Scientist: The target is a PqqD family protein from Mediterraneibacter.

Its sequence is: MKLKKGYIMKELAGRYVVLPVGGEPEEFQGMIQMNVTGGFLWECLSEERTKQELIDLFLEKYDASREDAEADVNTFIENLSKAGILEV

The starting minibinder is: SKKFFDLFSYDHGELRKGFDTIFDVLLSVAKDPKNPDNIKIFKYLKDAIRKNLGDEFVNALKFKGEEKYKEGKITLEDYKKLIDLLNEIQ

The two are predicted to dock like this:
């Protein structure tokens, strides 16, 4: 899975905002607000990755249990998939 | 379940829910308006605001900018840059 083209992520005082600037307005016409963890996972998806790779990268970055990493990664993937911004 | 993000969709009602986030983005754009990413971001937001919200929404953004300046949360310079940018939308 990886991110579709046409999105810019902007860092704002401890959070991230993603805007669909690239000219596919019919698919998604909003913005996404994320915390720093969401911003990290977003950057990981600049390359094609499996869910397991995202979990492993999360565990390398953060001192978290595998269960917490799995839950956070699953929620992240679900929300981006619902927004239609993931290429599978 | 919402630990990582809020998702806003732009229709007539949903864009208003993003008011505070739109303000923060526009303030950040105003501080560095020649940045290529900020140029693209501003074009997107300007078009969305004009199409869906109009001058009432822009006036509310100006009022929030004035409040933040009076509270000492942004400088006079940044407040003036924000107002100039907001005038371009109207």
């Amino acid at each position: 899975m990886k991110l579709k083209k046409g999105y810019i992520m902007k860092e704002l005082a401890g959070r991230y905002v993603v805007l669909p600037v690239g000219g596919e307005p019919e698919e998604f016409q909003g913005m996404i607000q994320m915390n720093v963890t969401g911003g990290f996972l977003w950057e990981c998806l600049s390359e094609e990755r499996t869910k397991q790779e995202l979990i492993d990268l999360f565990l390398e970055k953060y001192d978290a249990s595998r269960e917490d990493a799995e839950a956070d990664v699953n929620t992240f993937i679900e929300n981006l998939s619902k927004a239609g911004i993931l290429e599978v | 379940s919402k630990k990582f993000f809020d998702l806003f969709s732009y229709d007539h009602g949903e864009l208003r829910k993003g008011f505070d986030t739109i303000f923060d983005v526009l303030l950040s754009v105003a501080k560095d308006p020649k940045n290529p990413d900020n140029i693209k971001i501003f074009k997107y937001l300007k078009d969305a605001i004009r199409k869906n919200l109009g001058d009432e929404f822009v006036n509310a953004l100006k009022f929030k900018g004035e409040e933040k300046y009076k509270e000492g949360k942004i400088t006079l310079e940044d407040y003036k840059k924000l107002i100039d940018l907001l005038n371009e939308i109207q």

All structures and binding effects here are computed predictions, untested by experiment.

The first candidate carries K3M. In a binder loop, Lys3 makes a backbone hydrogen bond to target Asn35. What does methionine do?

Colleague: The predicted effect is neutral, so the parent sequence stays. Met3 rests against target Gly38 and Phe76, but the hydrogen bond goes, and binder Phe4 leaves target Thr37. The gains and losses may cancel.

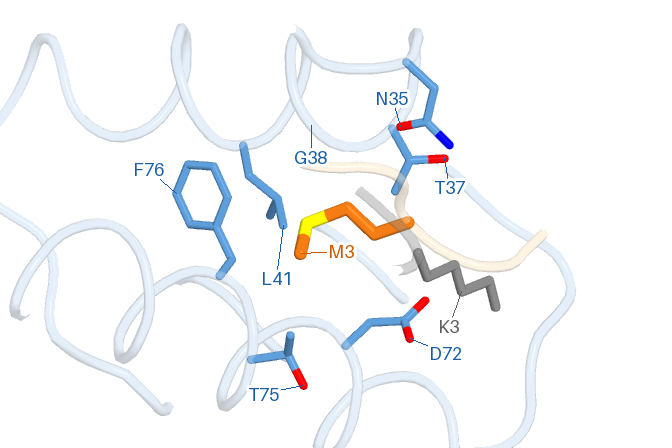
K3M, with the old side chain gray, the new one orange and target residues blue, including Asn35, Gly38 and Phe76. Each close-up shows one of several predicted models, with close polar atoms joined by dashes; the description keeps to bonds found in a majority of the models.

Scientist: In the same loop, Phe5 lies against target Ile32, Met34, Phe76, Asn79 and Leu80. What about F5S?

Colleague: By the model, it is about as likely to bind, and it is not kept. Serine only grazes target Asp72, and the binder shifts. That movement may compensate, but the contacts don't explain why losing so much packing costs nothing.

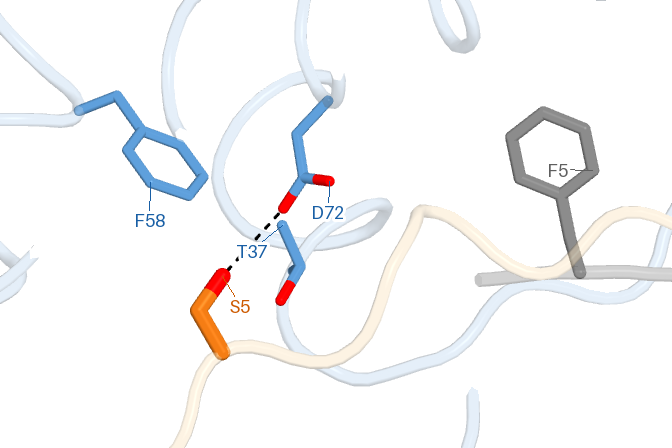
F5S, with the old binder overlaid on the new pose, near target Thr37, Phe58 and Asp72.

Scientist: V29S changes a valine in the binder's first helix that just brushes target Lys10.

Colleague: The predicted effect is negative, so valine stays. Serine also brushes Lys10, but the pose moves: binder Tyr44 trades target Leu19 and a hydrogen bond to Gly30 for Pro25 and Phe28. Valine may help hold the helices in position.

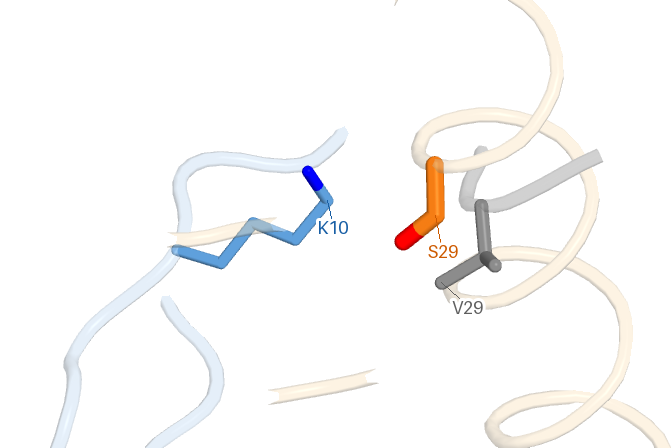
V29S beside target Lys10.

Scientist: Its neighbor Ser28 hydrogen-bonds to target Lys10. How does S28Q fare?

Colleague: Predicted binding is essentially unchanged, and the parent sequence stands. Glutamine lies along target Lys10 and Leu12 and bonds to the backbone of Glu11, while binder Asp24 and Val25 also meet Leu12. These contacts perhaps only make up for the lost serine bond.

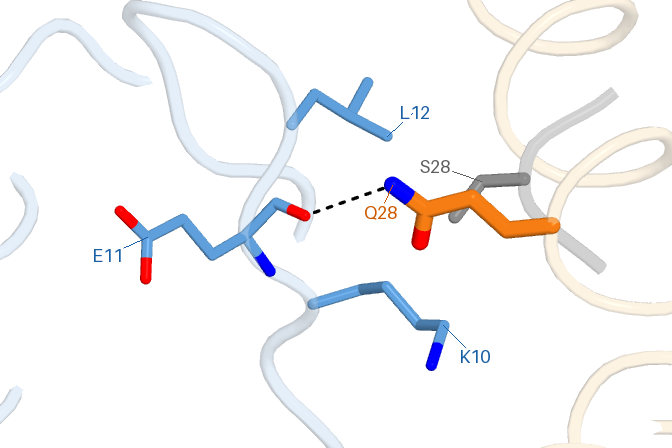
S28Q with target Lys10, Glu11 and Leu12.

Scientist: Thr21, also in the first helix, touches target Val17 and Met31 and hydrogen-bonds to Gln33. What happens with T21F?

Colleague: That candidate is far less likely to bind, by the model, and is dropped. No reliable pose emerges, so there are no new contacts to read. Probably the ring is too large for this space, and it cannot replace the hydroxyl's hydrogen bond.

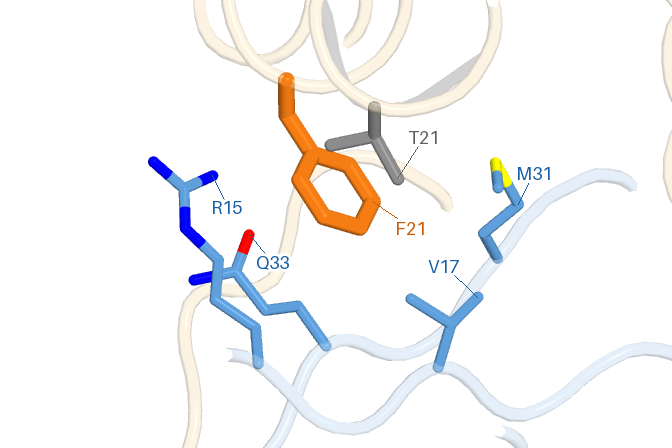
T21F with target Arg15, Val17, Met31 and Gln33.

Scientist: In the binder's second helix, Asn38 hydrogen-bonds to target Lys10. And N38L?

Colleague: The predicted effect is strongly negative, so asparagine remains. Again the binder cannot be placed with confidence. Leucine is similar in size but cannot accept a hydrogen bond, which suggests that the lysine's charged tip needs a polar partner here.

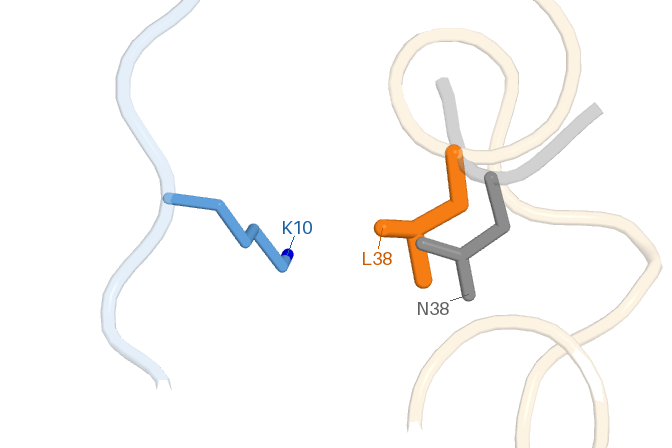
N38L beside target Lys10.

Scientist: Ser9, on the binder's strand, makes only glancing contact with target Gln29 and Gly30. What does S9I do?

Colleague: By the model, this candidate is far more likely to bind, and it becomes the parent sequence. Ile9 nestles against target Phe28, Ile32 and Asn79. Backbone hydrogen bonds appear from binder Lys2 to target Asp68, and from binder Phe4 to target Asn35 and Thr37. The strand pairing also slides, so binder Phe8 pairs with target Gln33 instead of Met31. Isoleucine is hydrophobic and suits strands, so it plausibly anchors this new alignment.

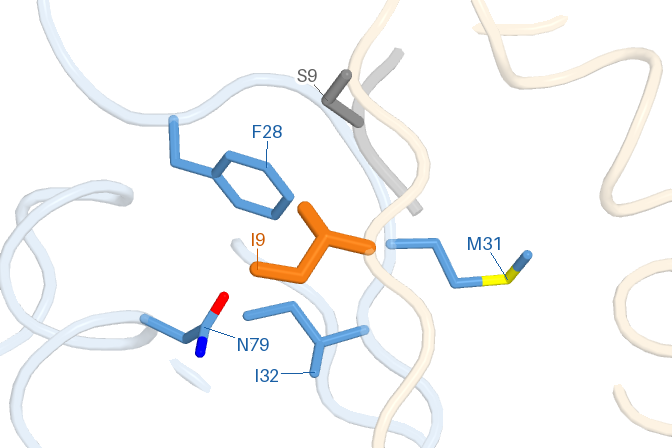
S9I, with the old binder overlaid on the new pose, near target Phe28, Met31, Ile32 and Asn79.

Scientist: Gly18, in the binder's first helix, scarcely reaches target Met31. How about G18F?

Colleague: Its predicted effect is negative, and glycine is retained. The ring meets target Met31 and Gln33, but binder Tyr10 loses its packing against Met31. The new side chain may compete for a surface that the strand already uses.

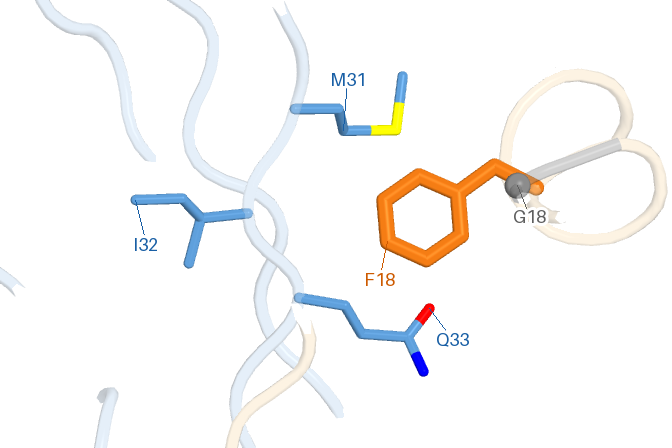
G18F with target Met31, Ile32 and Gln33.

Scientist: On the strand, binder Phe8 pairs with target Gln33, backbone to backbone. Does F8Y matter?

Colleague: It makes no appreciable predicted difference and isn't carried forward. Tyrosine keeps the same backbone bond, and its hydroxyl apparently finds nothing useful to do.

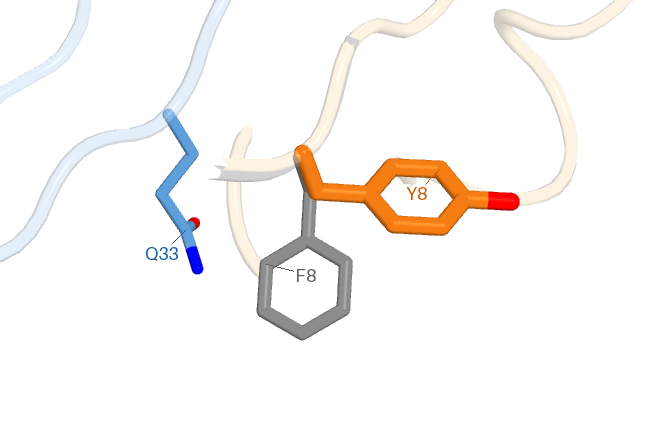
F8Y beside target Gln33.

Scientist: Asp24, in the binder's first helix, forms a salt bridge with target Arg15. What comes of D24E?

Colleague: Binding is about equally likely, by the model, so aspartate stays. Glutamate only skims target Leu12 and Arg15, without the bridge. That bridge may contribute little, or a negative charge nearby may suffice.

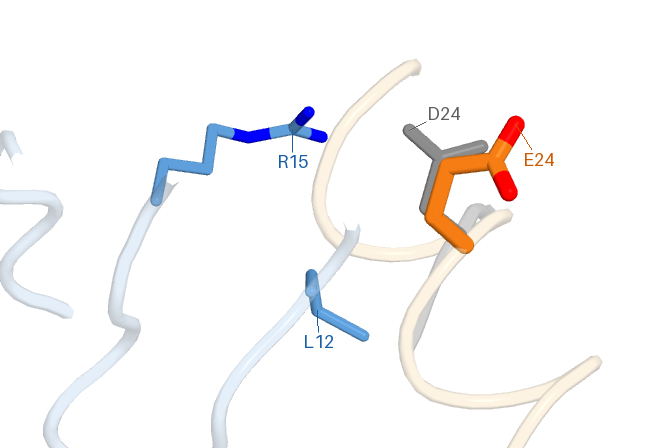
D24E with target Leu12 and Arg15.

Scientist: Next door, binder Val25 sits against target Val17. What about V25W?

Colleague: The model rates it less likely to bind, and it is set aside. Tryptophan spreads over target Lys10, Leu12, Val17, Val18 and Leu19. However, binder Ile9 loses target Ile32, binder His12 loses its packing with target Gln29, and the Asp24 salt bridge breaks. The bulk seems to buy local contact by disturbing the wider fit.

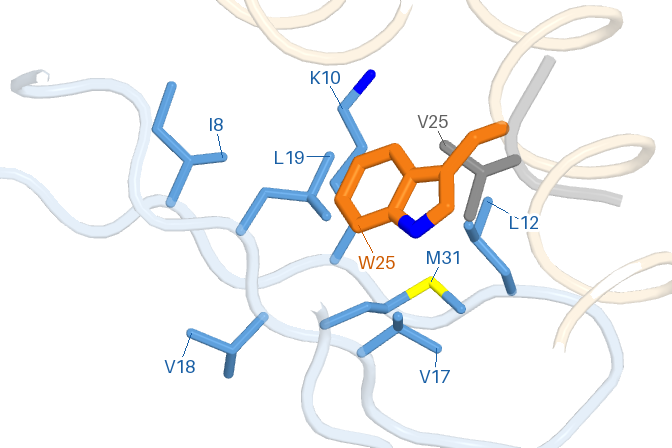
V25W among target residues including Lys10, Leu12, Val17, Val18 and Leu19.

Scientist: Ile41, in the binder's second helix, contacts target Ile8, Lys10 and Leu19. How does I41E compare?

Colleague: The predicted effect is negative, leaving the parent sequence as it is. Glutamate forms a salt bridge with Lys10 and still touches Leu19, but gives up Ile8, while binder Tyr44 loses target Val21. The ion pair probably doesn't repay the cost of putting a charge on a largely hydrophobic patch.

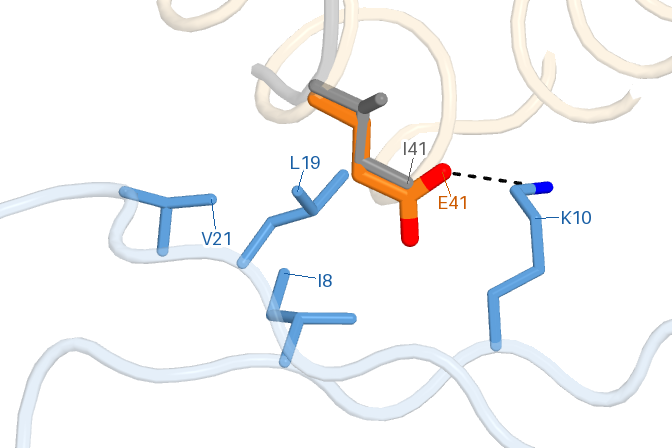
I41E with target Ile8, Lys10, Leu19 and Val21.

Scientist: Back at binder Phe8, with its backbone bond to target Gln33, what does F8K do?

Colleague: The prediction is neutral, and phenylalanine stays. Lysine preserves the bond, with some reshuffled packing elsewhere. Since phenylalanine, tyrosine and lysine perform alike, this position likely contributes through its backbone.

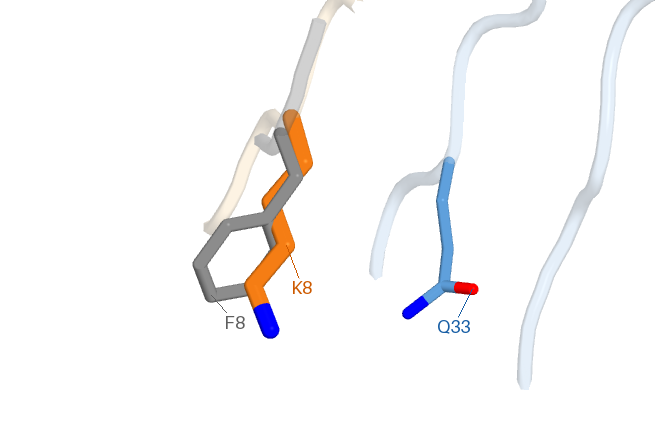
F8K beside target Gln33.

Scientist: In the current parent sequence, loop residue Phe5 touches target Met34, Thr37, Gly38, Asp72, Thr75 and Phe76, with a backbone hydrogen bond to Asp72. What about F5L?

Colleague: The predicted effect is positive, and this becomes the parent sequence. Leucine lets go of Met34 and Gly38 but keeps the rest. Along the strand, binder Asp6, Leu7 and Ile9 gain packing with target Asn35, Phe76 and Ala83, respectively. A smaller hydrophobic side chain may let the strand settle closer. Serine was neutral here, but that was before the strand realigned, so the two aren't directly comparable.

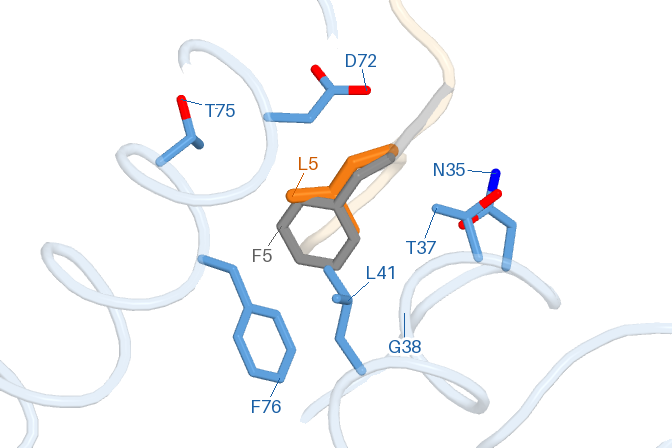
F5L among target residues including Thr37, Asp72, Thr75 and Phe76.

Scientist: Binder Val25 now lies against target Leu12 and Val17. How does V25I do?

Colleague: It is no more or less likely to bind, by the model, so valine remains. Isoleucine touches the same residues. There appears to be room for an extra carbon, though not for tryptophan.

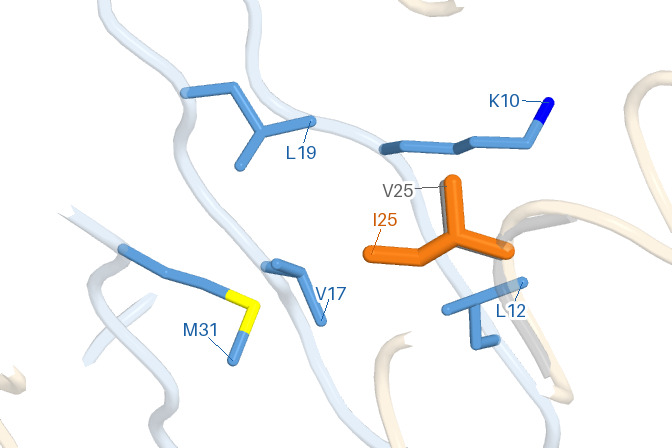
V25I among target residues including Leu12 and Val17.

Scientist: Lys40, in the binder's second helix, rests on target Ile8 and Val21. And K40L?

Colleague: The predicted effect is negligible, and the mutation isn't kept. Leucine covers the same residues, suggesting that lysine contributes through its hydrocarbon stem more than its charge.

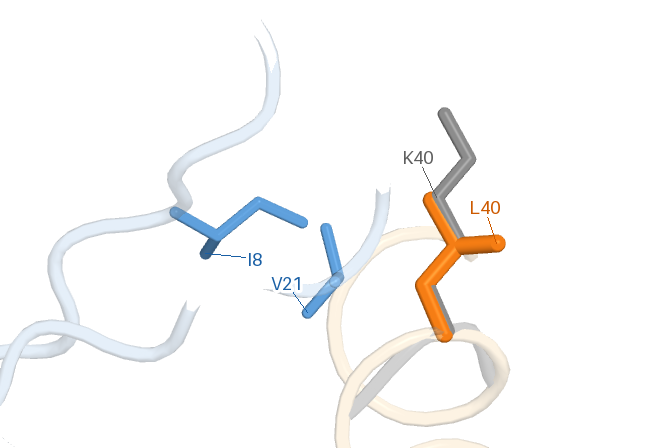
K40L with target Ile8 and Val21.

Scientist: Which candidate is best overall?

Colleague: The one carrying S9I and F5L. By the model, it is far more likely to bind than the starting design, and its interface is predicted with confidence.

Its sequence is: SKKFLDLFIYDHGELRKGFDTIFDVLLSVAKDPKNPDNIKIFKYLKDAIRKNLGDEFVNALKFKGEEKYKEGKITLEDYKKLIDLLNEIQ

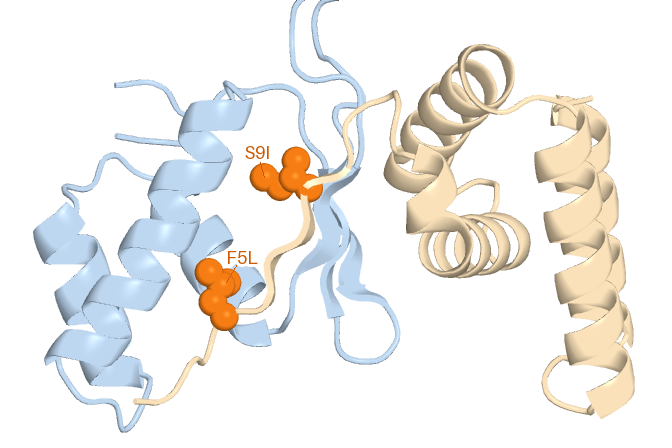
The whole final complex, with the target pale blue, the binder pale orange and the S9I and F5L side chains as orange spheres.

Scientist: So what does this target want from a binder?

Colleague: The predictions favor a strand whose backbone pairs with the target, with binder Asp6, Phe8, Tyr10 and the nearby loop residue His12 bonding to target Asn35, Gln33, Met31 and Gln29. Hydrophobic side chains support that pairing, most clearly Ile9 against target Phe28 and Ile32. Binder Leu5 and Leu7 meet target Phe76, and in this alignment leucine is preferred to phenylalanine at position 5.

On the binder's helices, they favor a small polar residue like Thr21 by target Gln33, a hydrogen-bond acceptor like Asn38 for target Lys10, and medium-sized aliphatic residues at 25, 29 and 41. Binder positions 3, 8, 24, 28 and 40 tolerate the mutations tried.

They disfavor large aromatics at binder positions 18, 21 and 25, serine at 29, leucine at 38 and a negative charge at 41. Extra local contact is not expected to help when it disturbs the rest of the interface.